Shaping a nanobody against a nucleotidyltransferase domain

How does a binder hold a surface that mixes oily side chains, charged groups and polar strand backbone? Covering the nonpolar parts is generally favorable, but each polar group that loses its water needs a new partner. This is the problem posed by a site on a nucleotidyltransferase domain-containing protein from Bacillota.

The target sequence is: MDILTVLNSKDIIVKKITHHIELFNTFKKVYLFGSIVSKKRNPNDVDLLLIYEEFSSELLKDLDMIRTVFNQLYGLSFDLNVLSEAEEKESNFLGRLNSNYLRIK

The starting nanobody is: EVQLVESGGGLVQAGGSLRLSCAASGFTFSTNSFGWYRQAPGKQRVVVASITSRGSTYYSNSVKGRFTISRDNAKNTVYLQMNSLKPEDTAVYYCAKHYSDVRGFSPRLVDYWGQGTQVTVSS

Predicted starting complex, target first:
Amino acid sequence: MDILTVLNSKDIIVKKITHHIELFNTFKKVYLFGSIVSKKRNPNDVDLLLIYEEFSSELLKDLDMIRTVFNQLYGLSFDLNVLSEAEEKESNFLGRLNSNYLRIK
Amino acid sequence: EVQLVESGGGLVQAGGSLRLSCAASGFTFSTNSFGWYRQAPGKQRVVVASITSRGSTYYSNSVKGRFTISRDNAKNTVYLQMNSLKPEDTAVYYCAKHYSDVRGFSPRLVDYWGQGTQVTVSS
């Protein structure tokens, strides 16, 4: 296990996101999913699902800040998936993950 | 001036195939995320597929396994290969550039829309 794999472990990622939870204020729900949750040995980009209730220009600013802050502070690249509550319900995005996700917010 | 120009739409029989193209200009193509969206008569515009600058893809449940989104950074072009077409795939298909490099599901995250290309699938 190399240093980059240790830095991107599920528990470390959750702690980093929780430390900066104010950056996610425009999102009602935040989920971690993908290979980091399914315990793969060679993790890909960190997959986040961000669910909003009301669209706003502040949401777009938060997206830019989330990408910038986590990349600059931790070298993390997020694969961000952004949906409204209605869009998530229609796509059944969470259902398609077969419980392989963790709710952070 | 940002431009997204779709082509490749048309009339096709059920079970057939079409390949849509989206030629992009007026911005740096390689660092942007794109999507294909569609709008059937009387319906909302919804995501079909998206692709990030790194090549991460998403497909809606209704098209997964049948459609493939791809990009060619050398040609500044996004593609949608549509196979096993069904009458319910009938819609205007829009190419879209997103505000940021996210896997875009929401039309509200679209920065620029193309003009759209009609796809009609007959039984």

All structures and outcomes here are computed rather than measured, with a model scoring each interface. Numbering is sequential along each chain and follows no antibody scheme. Target residues are always labelled as such, and all others belong to the binder. The baseline is the best design so far.

What follows from making D101->I, R103->Q and L109->E together in CDR3? The backbone of D101 hydrogen-bonds to target R67, and L109 rests on target V82. R103 forms a salt bridge with target D79 and hydrogen bonds with target L80 and N81. The variant scores far below the baseline, with no reliable pose. Losing the salt bridge and putting a carboxylate against valine are both plausible costs.

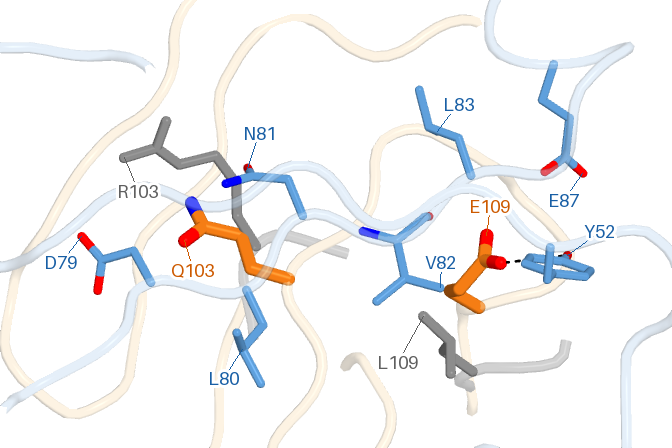
R103->Q and L109->E near target D79, N81 and V82, with old side chains gray, new ones orange and target residues blue. Only one of the repeated predictions is pictured each time, with dashes for its possible hydrogen bonds; the text follows the consensus of the predictions, so the two can differ.

How does Y99->H fare alone, given that this CDR3 tyrosine lies against target L60? It ranks better and becomes the baseline. Histidine keeps that contact, while V102 and the backbone of R103 gain contacts with target V82. F105 trades target F93 for target E87, and R103 loses its salt bridge. The smaller ring may let the loop settle along the target strand.

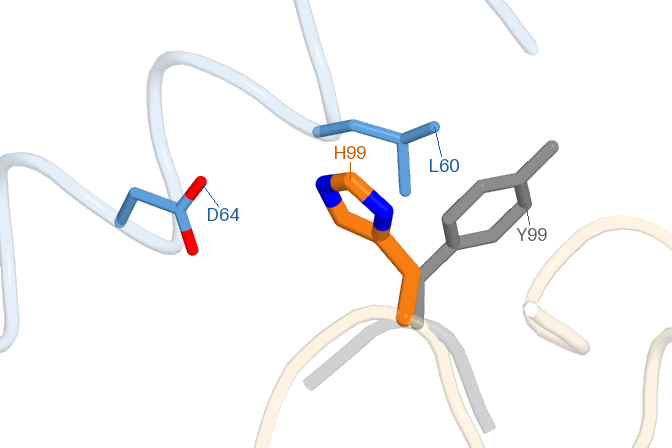
Y99->H beside target L60 and D64.

What about S56->P in CDR2, with S106->W and R108->Y in CDR3? S56 grazes target D79, S106 brushes target Y52 and E87, and R108 leans on target F55. The set is computed to be strongly unfavorable, and the binder cannot be placed with confidence. Proline may distort CDR2, or the larger rings may lack room.

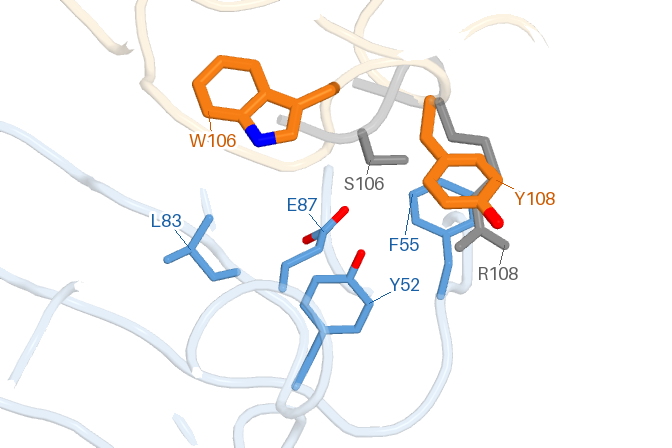
S106->W and R108->Y near target Y52, F55 and E87.

How does CDR3 respond to H99->W, R103->T and F105->T? H99 touches target L60, R103 pairs backbone to backbone with target L80 and V82, and F105 covers target L83, E87 and S91. This trial ranks far worse and yields no dependable pose. Two short threonines probably cover less of the target, though the bulky tryptophan could also be responsible.

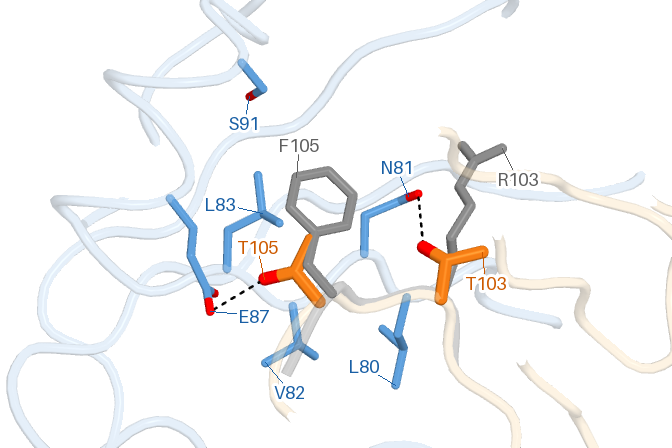
R103->T and F105->T near target N81, L83 and E87.

What is the effect of T52->L, H99->K and R108->S? T52 in CDR2 only just reaches target D79, while H99 and R108 sit on target L60 and F55. The result is inferior by the score. Leucine now packs against target D79 and the other two positions keep their partners, so the contacts do not explain the decline.

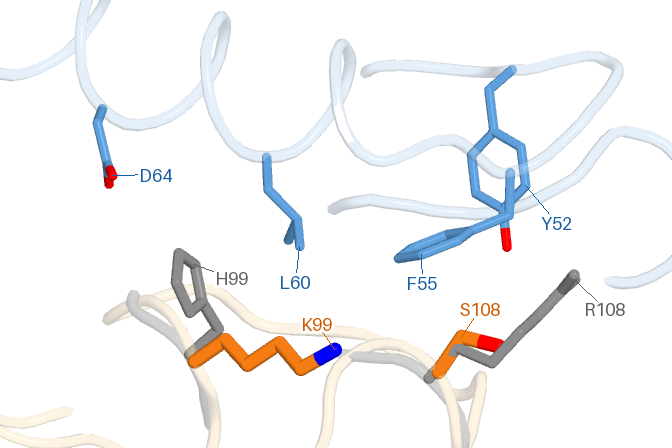
H99->K and R108->S near target F55, L60 and D64.

Where do H99->M, F105->N and R108->W lead? The old residues meet target L60, the patch around target L83, and target F55, respectively. The design falls far below the baseline, and its placement is uncertain. Asparagine may be a poor substitute for phenylalanine against a leucine, but the three effects cannot be separated.

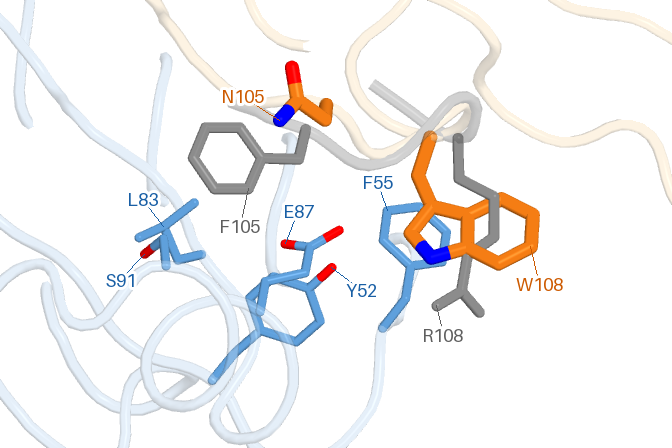
F105->N and R108->W near target F55, L83 and E87.

What happens with R103->Y, R108->Y and L109->D? R103 hydrogen-bonds to target N81, R108 touches target F55, and L109 spans target F55 and V82. The combination is far inferior by the score, and no trustworthy pose emerges. One likely cost is stripping water from aspartate at a nonpolar patch that offers its charge no partner.

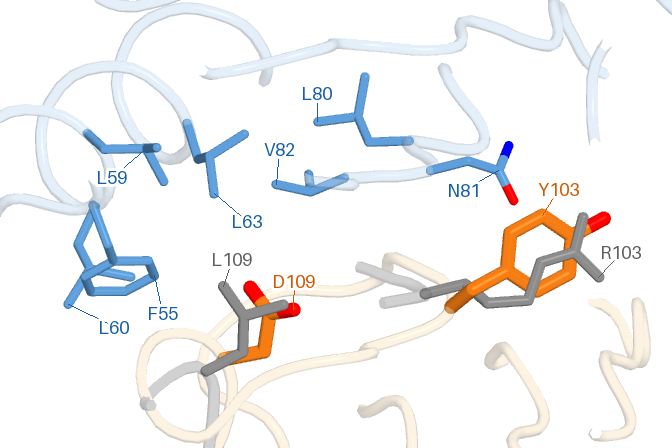
R103->Y and L109->D, laid onto the earlier design's pose, near target F55, N81 and V82.

How do R54->S, D101->A and L109->R compare with the baseline? R54 in CDR2 forms salt bridges with target D45 and D79, the D101 backbone bonds to target R67, and L109 covers target F55 and V82. They rank far worse, leaving the pose unresolved. Removing a positive charge from an acidic patch and adding one at an oily patch could each hurt.

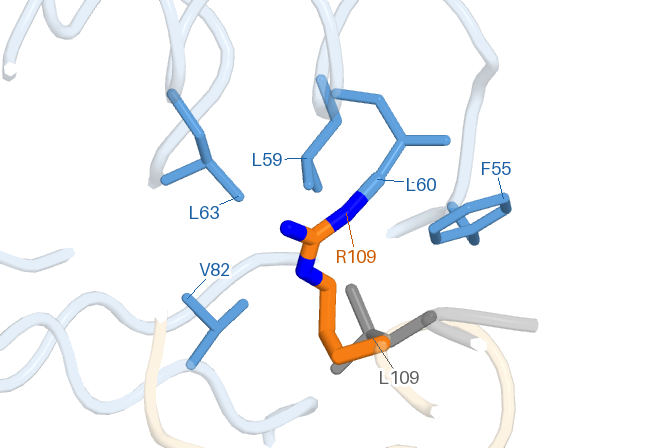
L109->R near target F55, L63 and V82.

What comes of T52->L, V102->T and F105->P? T52 skims target D79, V102 nestles among target L63, L80 and V82, and F105 lies over target L83, E87 and S91. The set is computed to be favorable, and all three changes enter the baseline. L52 presses against target D79, T102 keeps the contacts of the similarly shaped valine, and P105 retains target L83 and E87. Nearby, H99 reaches target L63 and the S100 backbone bonds to target R67. Fuller packing may explain the gain, though no single change can claim it.

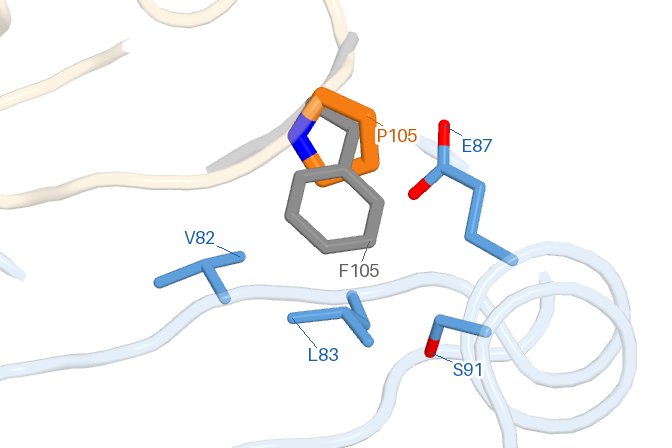
F105->P near target L83, E87 and S91.

What does the reversal P105->F do alone, where proline touches target L83 and E87? It scores about level, so the baseline keeps proline. Phenylalanine regains target S91 and Y58 meets target F93 and R96, while H99 loses target L63. Either ring seems to serve here, which suggests that the preceding gain comes from position 52, position 102 or both.

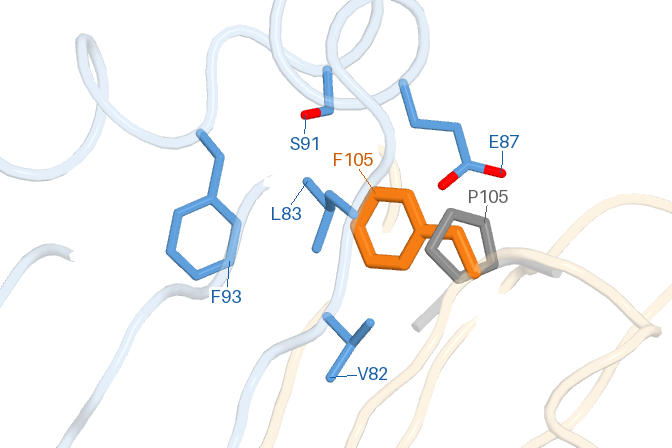
P105->F near target L83, E87, S91 and F93.

How does H99->L fare? In this baseline, histidine contacts target L60, L63 and D64, hydrogen-bonding to target D64 and the backbone of target L60. The single change is computed to be highly unfavorable. Leucine keeps only target L60, the pose shifts, and S100 loses its bond to target R67. Leucine's side chain cannot hydrogen-bond, and tyrosine also ranks below histidine, so this position appears to suit a compact polar ring.

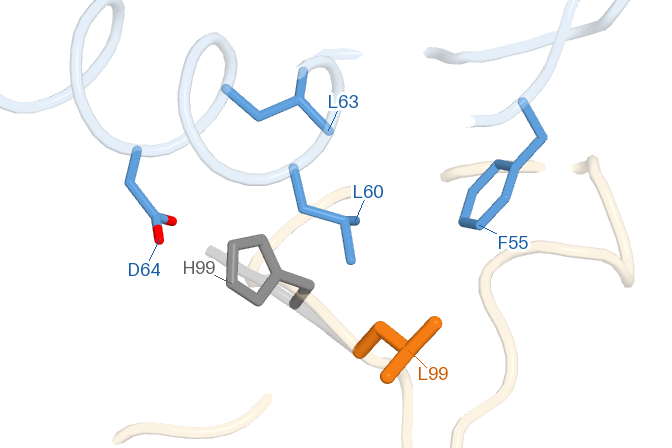
H99->L among target L60, L63 and D64.

What results from R108->N, where arginine lies along target F55? The ranking is essentially unchanged, and R108 stays. Asparagine still touches target F55, although L109 loses its own contact there. Neither the length nor the charge of arginine seems essential at this position.

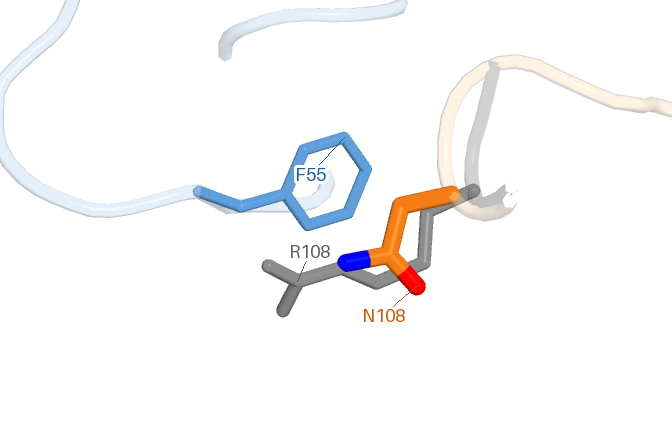
R108->N beside target F55.

What about R54->W, D101->F and G104->I? R54 pairs with target D45 and D79, the D101 backbone bonds to target R67, and G104 in CDR3 scarcely meets target V82. The variant scores far below the baseline and has no convincing pose. Tryptophan cannot replace the salt bridges, and a branched side chain in place of glycine may crowd or strain the loop.

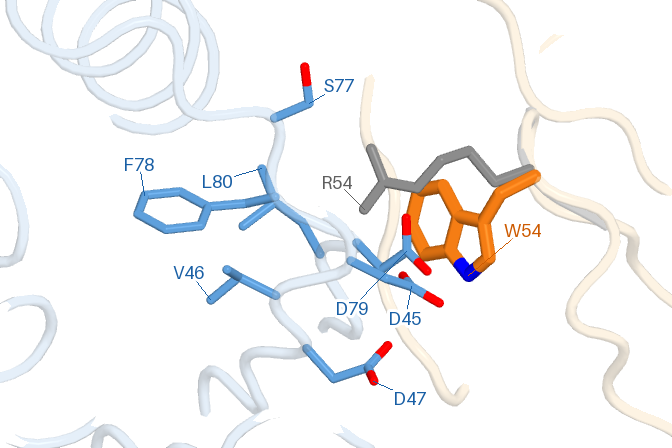
R54->W, laid onto the earlier design's pose, near target D45, S77 and D79.

How do G104->W, P105->N and L109->V turn out? G104 is at the fringe of target V82, P105 rests on target L83 and E87, and L109 contacts target F55 and V82. They are far inferior by the score, with no reliable structure to inspect. Replacing this glycine and placing asparagine at 105 each accompany a large drop again, which makes both suspect without isolating either.

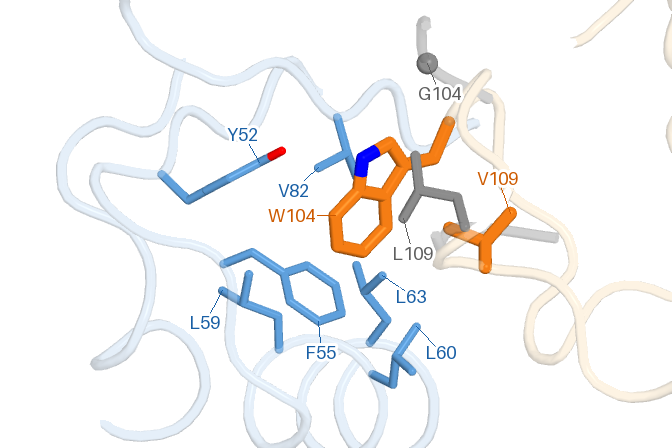
G104->W and L109->V near target Y52, F55 and V82.

What follows from L52->I, R54->Q and S100->I? L52 lies against target D79, R54 bridges target D45 and D79, and the S100 backbone bonds to target R67. The trial ranks far worse. I52 and Q54 only graze the acidic patch, while I100 settles on target L63 and D64 and H99 loses its hydrogen bonds. The likely costs are the missing charge at 54 and isoleucine intruding on histidine's site.

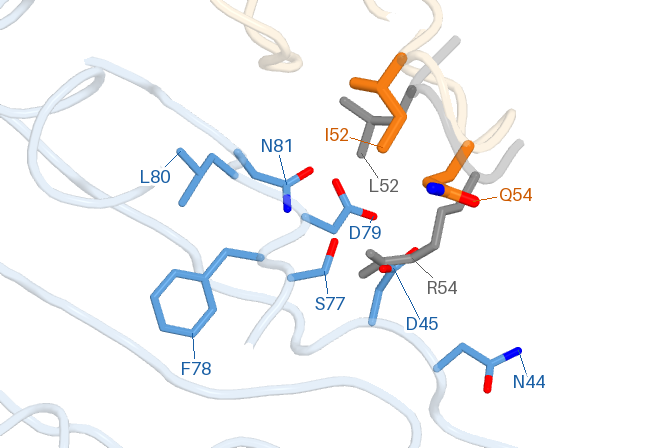
R54->Q and L52->I near target D45, S77 and D79.

What is the effect of H98->G, T102->V and P105->F? H98 in CDR3 has no lasting contact with the target, T102 sits among target L63, L80 and V82, and P105 touches target L83 and E87. The design scores above the baseline and replaces it. V102 keeps the same neighbors, and F105 adds a backbone hydrogen bond to target V82. Y58, Y59 and framework N61 gain contacts with target F93, R96 and S91, respectively, while H99 and D101 each give up a hydrogen bond. Glycine may let the loop relax and valine may better suit its oily surroundings, but neither is tested alone against this baseline.

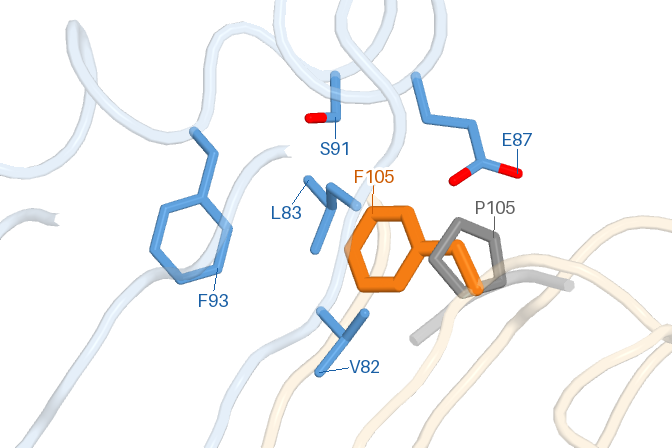
P105->F near target V82, L83 and E87.

Where do R54->L, D101->S and R108->L lead? R54 forms a salt bridge with target D79 and bonds to the backbone of target N44 and F78. D101 brushes target R67, and R108 rests on target F55. The set is computed to be strongly unfavorable. The binder shifts, bringing L54 against target F33 and F93, while S101 bonds to target R67 and L80 and L52 leaves target D79. Arginine's polar contacts probably help hold CDR2 in place.

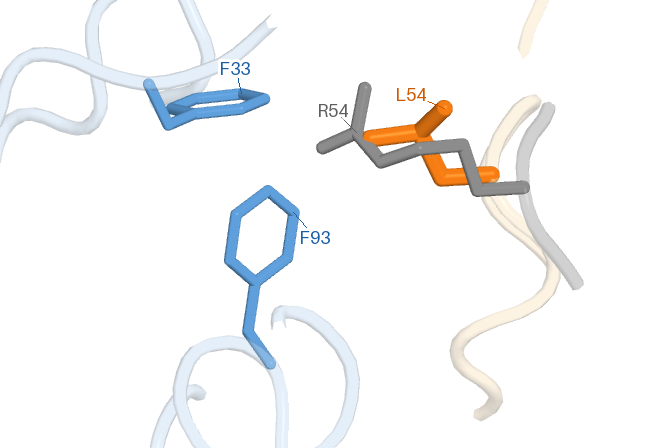
R54->L near target F33 and F93, with the earlier binder laid onto the variant's pose.

The best design carries T52->L, H98->G and Y99->H, with positions 102 and 105 back at their starting residues. It ranks far better than the start, and its interface is predicted with confidence.

Its sequence is: EVQLVESGGGLVQAGGSLRLSCAASGFTFSTNSFGWYRQAPGKQRVVVASILSRGSTYYSNSVKGRFTISRDNAKNTVYLQMNSLKPEDTAVYYCAKGHSDVRGFSPRLVDYWGQGTQVTVSS

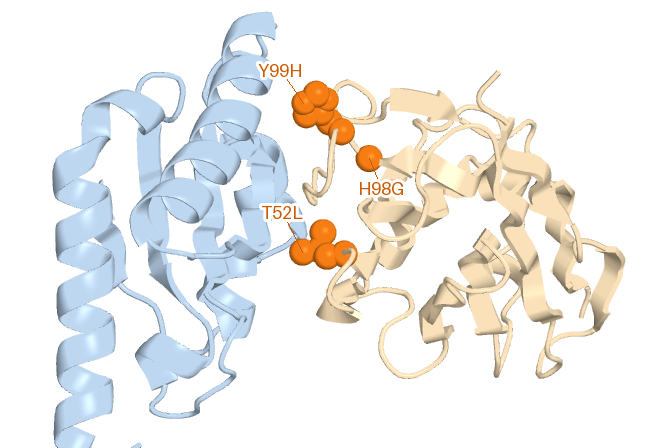
The whole final complex, with the target pale blue, the binder pale orange and side chains that differ from the start as orange spheres.

The predictions favor a CDR3 that pairs with the target strand, using the backbone of R103 and F105 against target L80 and V82. Around it they favor histidine at 99 beside target L60 and D64, a small branched residue at 102, a nonpolar ring at 105, and leucine at 109 over target F55 and V82. In CDR2 they favor arginine at 54 and leucine at 52 beside target D79. Position 108 accepts asparagine as well as arginine. Only positions 99, 105 and 108 are tested singly, so the other preferences, including glycine at 98, are inferred from grouped changes. For predicted binding, the things to avoid are leucine at 99 and, less certainly, a neutral residue at 54, bulk at 104, a small polar residue at 105 and a charge at 109.